# Substitutions in a minibinder against RapZ

Our target was the RNase adapter protein RapZ from Klosneuvirinae.

Target sequence: MDNNYILNIERELTILTWGKSSRKFKPNESQKNFSVGMISILDYGLNLKKINGKNHELQNLIMSDKSFIQTIKSIVLEIEKNNYNTISICCDQGRHRSVAVAEIIKKIYYPQTNIKHLDL

Starting minibinder: MRAFIKTLIRSLLRYARFQKRVNPKLSHRYEPIERSLREARRELKYGGNSSDIIEKVMEILRYILDIQIIDD

Nothing was measured in a lab: every structure was predicted, and every outcome reflects a model's assessment of the interface.

## M58I

We began in the binder's third helix, where Met58 lay against the target's Met63 and Ile108. With isoleucine there, the candidate scored far below the starting design. The model could not place it reliably, perhaps because a shorter, branched side chain fitted poorly in these surroundings.

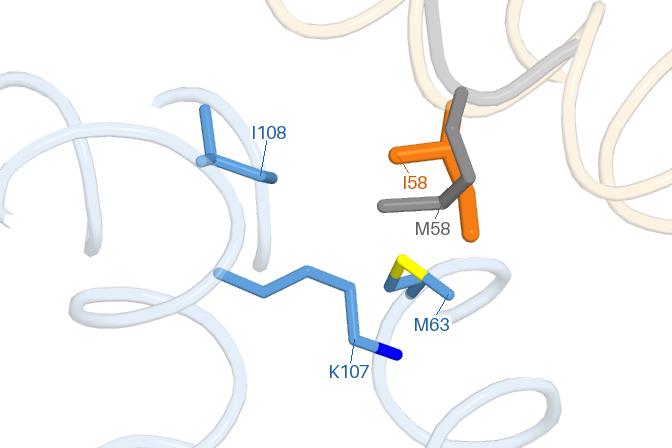
M58I near the target's Met63, Lys107 and Ile108, with the old side chain gray, the new one orange and target residues blue. Here and below, any dashes link polar atoms that lie close in one sampled model; the discussion ignores those that don't recur across predictions.

## L61Q

One turn along, binder Leu61 nestled among the target's Met63, Phe68, Ile69 and Ile108. Glutamine scored far below the working design, still our starting sequence. No dependable binding mode emerged; this greasy patch probably offered a polar amide little compensation for leaving water.

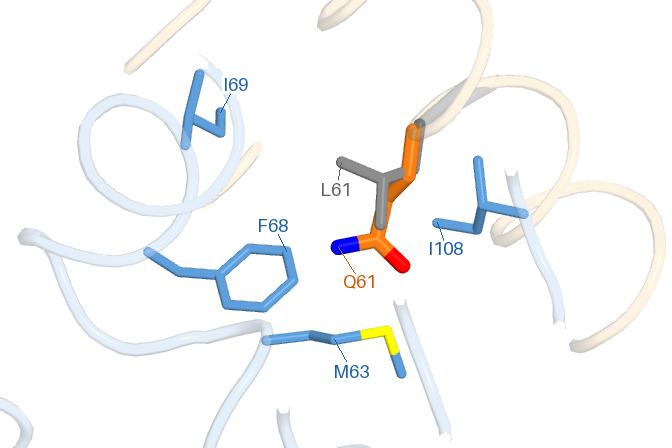
L61Q among the target's Met63, Phe68, Ile69 and Ile108.

## L26Y

Binder Leu26, in the second helix, had no lasting contact with the target. The tyrosine candidate scored far below the working design, and its placement was uncertain. Interface contacts don't explain that result.

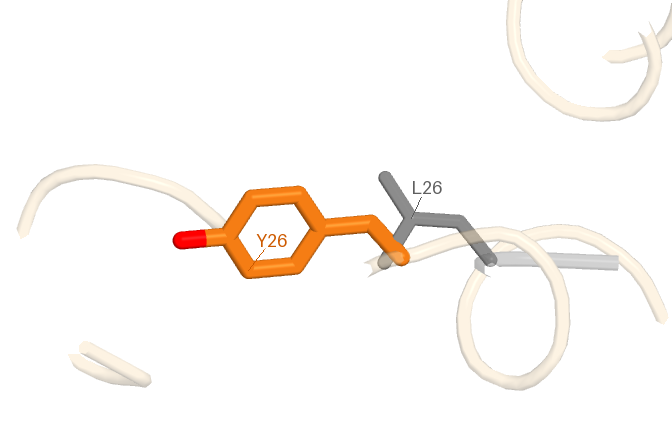
L26Y, with no target residue near enough to draw.

## F4Q, Y15I, M58L and D66E

In the binder's first helix, Phe4 rested on the target's Tyr44, Leu46, Glu57 and Leu61, and Tyr15 on target Ile69. In the third, Met58 met target Met63 and Ile108, while Asp66 hydrogen-bonded to target Tyr109. Replacing all four gave a candidate that scored far below the working design. It had no credible pose. Losing two aromatic rings may have hurt, but we couldn't separate the effects.

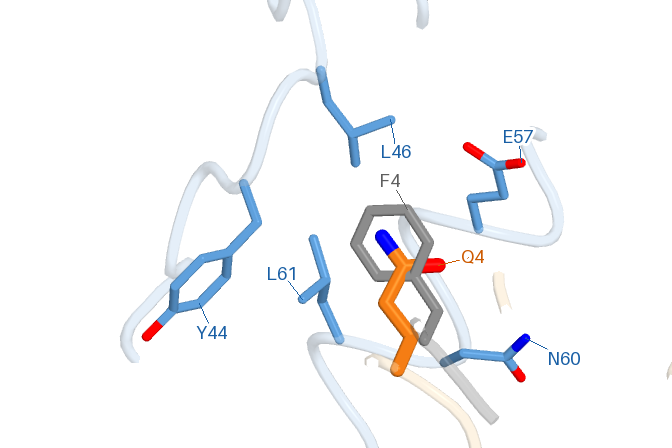
F4Q beside the target's Tyr44, Leu46, Glu57 and Leu61.

## L61R

Back at binder Leu61, on the hydrophobic patch around target Phe68, came arginine. This too scored far below the working design, with no trustworthy arrangement. A charge was presumably as unwelcome there as the amide had been.

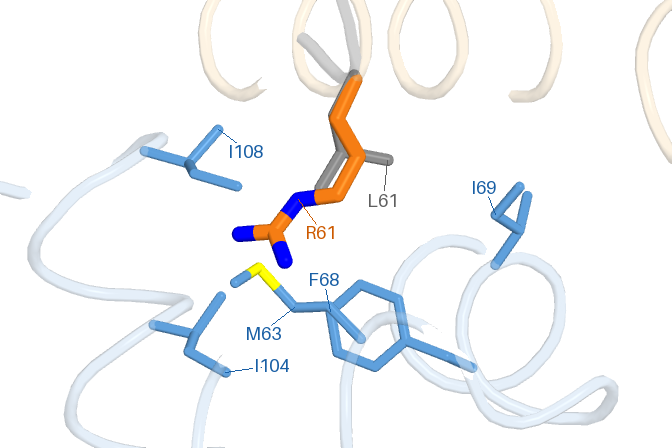
L61R near the target's Met63, Phe68, Ile69 and Ile108.

## L8F

Binder Leu8 leaned on target Met63, and its backbone hydrogen-bonded to target Ser64. Phenylalanine put the candidate far below the working design. The complex was left unresolved, possibly because a rigid ring needed more room than this close approach allowed.

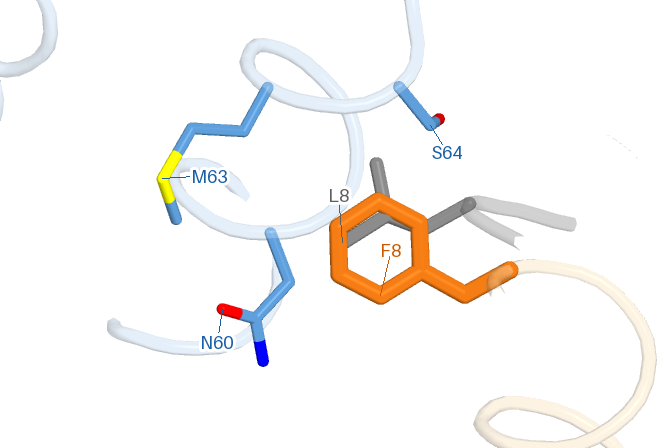
L8F beside the target's Asn60, Met63 and Ser64.

## I69L

Late in the third helix, binder Ile69 touched the target's Lys73, Val76, Leu77 and Tyr109. Its isomer, leucine, scored far below the working design. The model found no convincing fit, suggesting that shape mattered here as well as hydrophobicity.

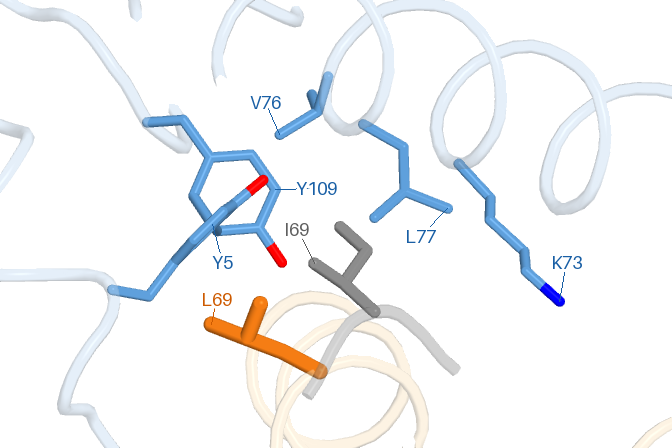
I69L facing the target's Lys73, Val76, Leu77 and Tyr109.

## F4W, I5T, L12H and R29E

Here binder Phe4 left its site by target Tyr44 and Leu46. Binder Ile5 and Leu12 had only grazed target Asn60 and Ile69, respectively, and binder Arg29, in the second helix, had no regular partner. Together, the substitutions scored far below the working design. The docking was unreliable; tryptophan may have been too bulky, though any of the four could have contributed.

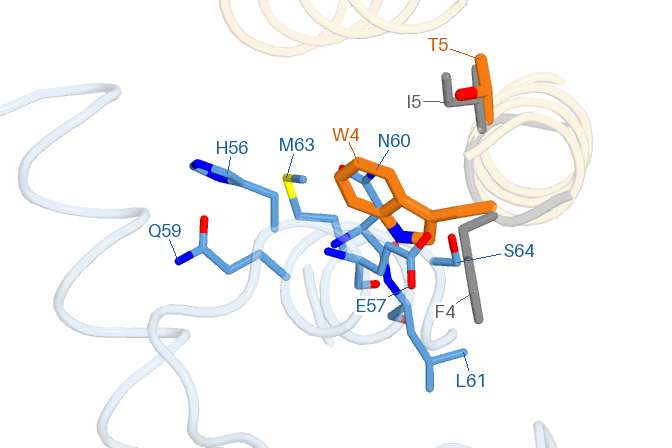
F4W and I5T near the target's Glu57, Asn60, Leu61 and Ser64.

## F4V, T7V, L61S and I69W

This candidate replaced binder Phe4, Leu61 and Ile69, which covered the patches around target Leu46, Phe68 and Val76, along with binder Thr7, which brushed target Tyr44 and Ser64. It scored far below the working design and could not be positioned with confidence. Shrinking two hydrophobic anchors while enlarging another plausibly spoiled the fit.

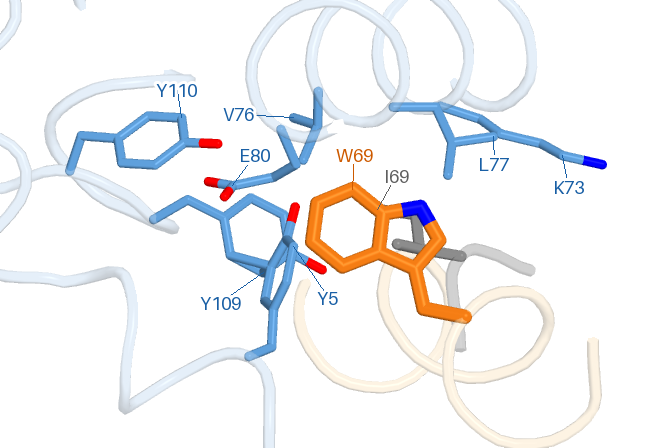
I69W near the target's Lys73, Val76, Leu77 and Tyr109.

## I69A

What about trimming binder Ile69, the partner of target Val76 and Leu77, to alanine? That scored far below the working design, again without a settled pose. A lone methyl group probably couldn't fill the space.

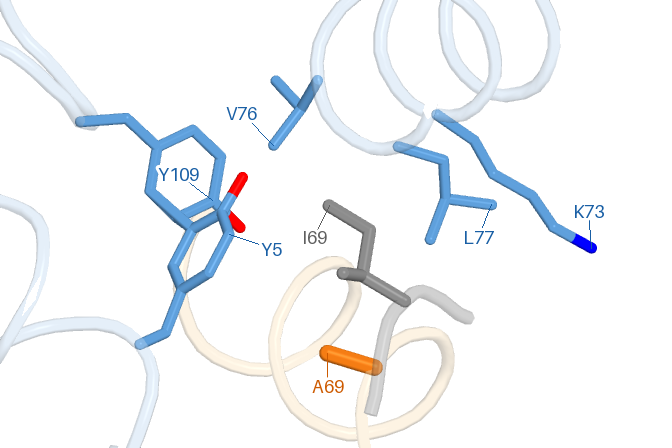
I69A opposite the target's Lys73, Val76, Leu77 and Tyr109.

## L12K

Binder Leu12, in the first helix, only skimmed target Ile69. With lysine, the candidate scored far above the working design and replaced it. Lys12 packed against target Ile69 and hydrogen-bonded to the backbone of target Met63. Elsewhere, binder Met58 and Leu65 picked up target Lys107 and Lys73, respectively. Lysine likely suited this edge because its carbon chain could cover a nonpolar surface while its amine reached a backbone carbonyl.

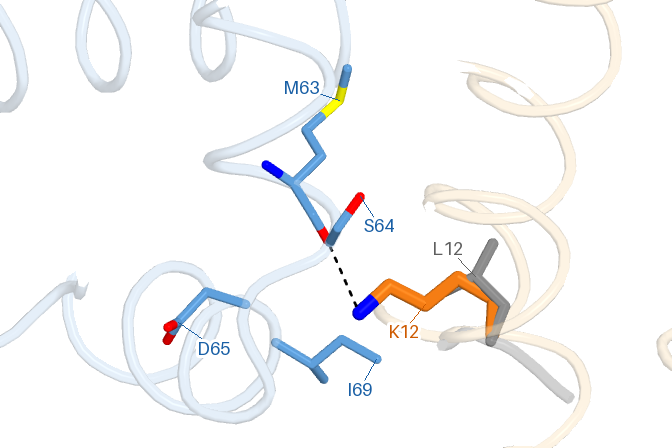
L12K beside the target's Met63, Ser64, Asp65 and Ile69.

## L8A, Y15W, I54F and I69L

Binder Leu8 had engaged target Met63 and Ser64, Tyr15 had rested on target Ile69, and Ile54, in the third helix, had just reached target Asn60. Binder Ile69 had covered target Val76, Leu77 and Tyr109. The combination scored far below the working design, which now carried Lys12.

The binder shifted. Its Ala8 hardly met the target, Trp15 and Phe54 found no stable partners, and Leu69 moved onto target Ile69, Gln70 and Lys73. Binder Phe4 traded target Tyr44, Leu46 and Glu57 for His56 and Met63. Both ends of the interface had apparently slipped, though no single substitution could be blamed.

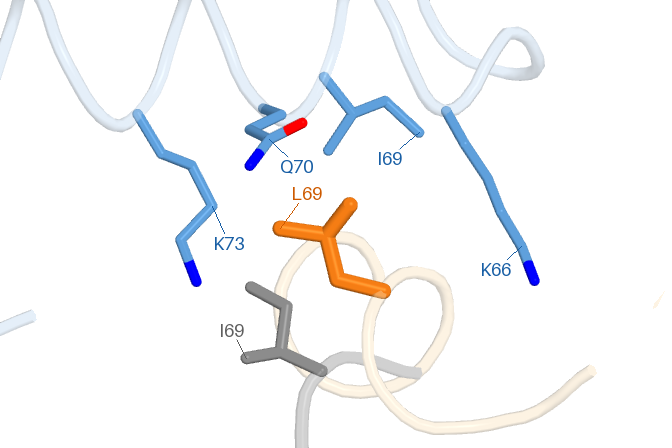
I69L near the target's Lys66, Ile69, Gln70 and Lys73.

## D66G

Binder Asp66 hydrogen-bonded to target Tyr109. Glycine landed far below the working design, with no clear binding mode. It removed the bonding side chain and tends to loosen helices, so either effect might have been responsible.

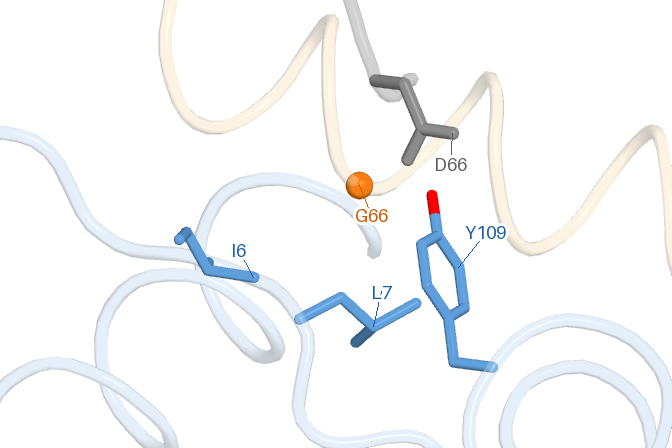
D66G near the target's Ile6, Leu7 and Tyr109.

## L65I

Next door, binder Leu65 sat against the target's Ile69, Ile72, Lys73 and Tyr109. Isoleucine scored above the working design and was carried forward with Lys12. It kept the same partners, while binder Leu8 gained packing against target Ser64. The branch may have fitted more snugly, but the contacts alone didn't show why.

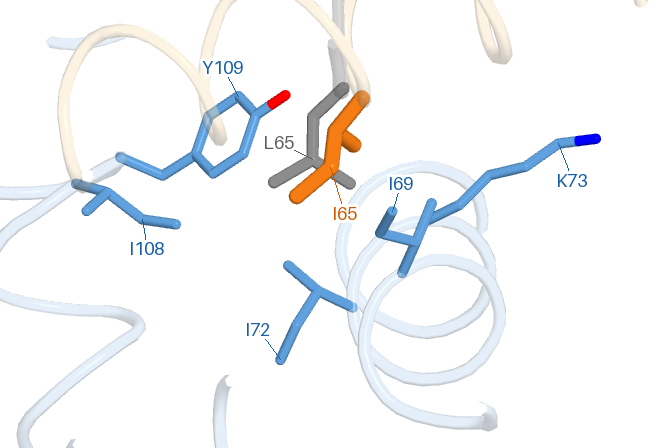
L65I among the target's Ile69, Ile72, Lys73 and Tyr109.

## F4Y, I54N, M58I and I70A

Binder Phe4 occupied its site by target Tyr44 and Leu46, and Ile54 glanced off target Asn60. Binder Met58 touched target Met63, Lys107 and Ile108, while Ile70, in the third helix, had no consistent contact. This candidate scored above the working design, so all four substitutions were kept.

Tyr4 hydrogen-bonded to the backbone of target Tyr44 while still packing on target Leu46, Glu57 and Leu61. Asn54 hydrogen-bonded to target Asn60, Ile58 retained target Met63 and Lys107, and Ala70 stayed clear. Binder Leu61 gained contact with target Phe68 and Ile69, although Lys12 lost a hydrogen bond to the backbone of target Asp65.

The new polar contacts may have helped, but neither was tested alone. And remember, M58I by itself had scored far below the start, so its effect probably depended on context or was outweighed here.

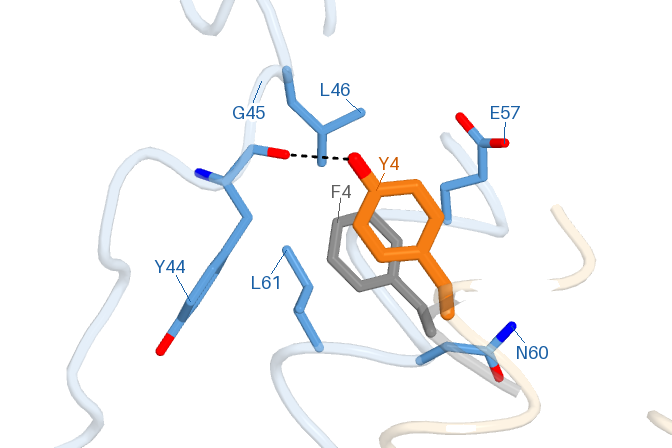
F4Y beside the target's Tyr44, Leu46, Glu57 and Leu61.

## I65M

Binder Ile65, lodged against target Ile69, Ile72, Lys73 and Tyr109, became methionine. The candidate scored below the working design and was dropped. Met65 kept those partners, and binder Met1 and Tyr4 reached target His56 and Asp43, respectively. However, binder Leu61 lost target Phe68 and Ile69, and binder Ile64 also lost target Ile69. The longer side chain may have eased its neighbors off the surface.

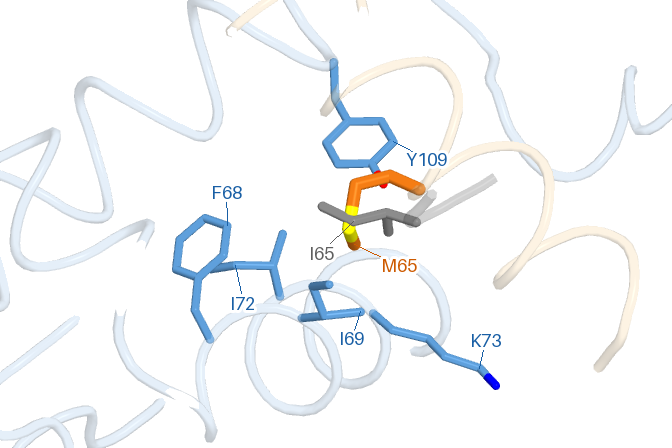
I65M among the target's Phe68, Ile69, Ile72, Lys73 and Tyr109.

## What the predictions favored

The best design overall carried F4Y, L12K, I54N, M58I, L65I and I70A. It scored far above the start, with a confidently predicted interface.

Final sequence: MRAYIKTLIRSKLRYARFQKRVNPKLSHRYEPIERSLREARRELKYGGNSSDINEKVIEILRYIIDIQIADD

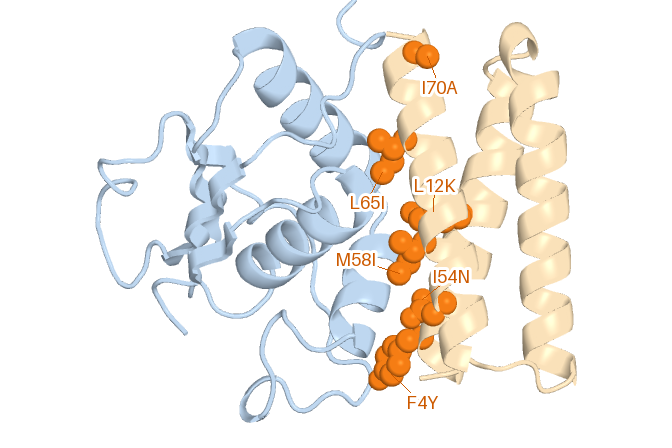
The whole final complex, with the target pale blue, the binder pale orange and side chains that differ from the start as orange spheres.

So what did this target want? The predictions favored closely fitted aliphatic side chains on the binder's third helix: Leu61 against target Met63 and Phe68, Ile65 against target Ile69 and Ile72, and Ile69 against target Val76 and Leu77. On the first helix, they favored leucine at position 8 and a tyrosine or phenylalanine ring at position 4.

Around that core, they favored polar groups with partners in reach, most clearly binder Lys12 at the backbone of target Met63 and Asp66 at target Tyr109. Binder Asn54 and Ile58 had support only as part of a combination.

The predictions argued against polar or charged residues at binder position 61, phenylalanine at 8, methionine at 65, glycine at 66, and leucine or alanine at 69. Even a swap between isomers could matter, and so could a position away from the interface, as tyrosine at 26 suggested.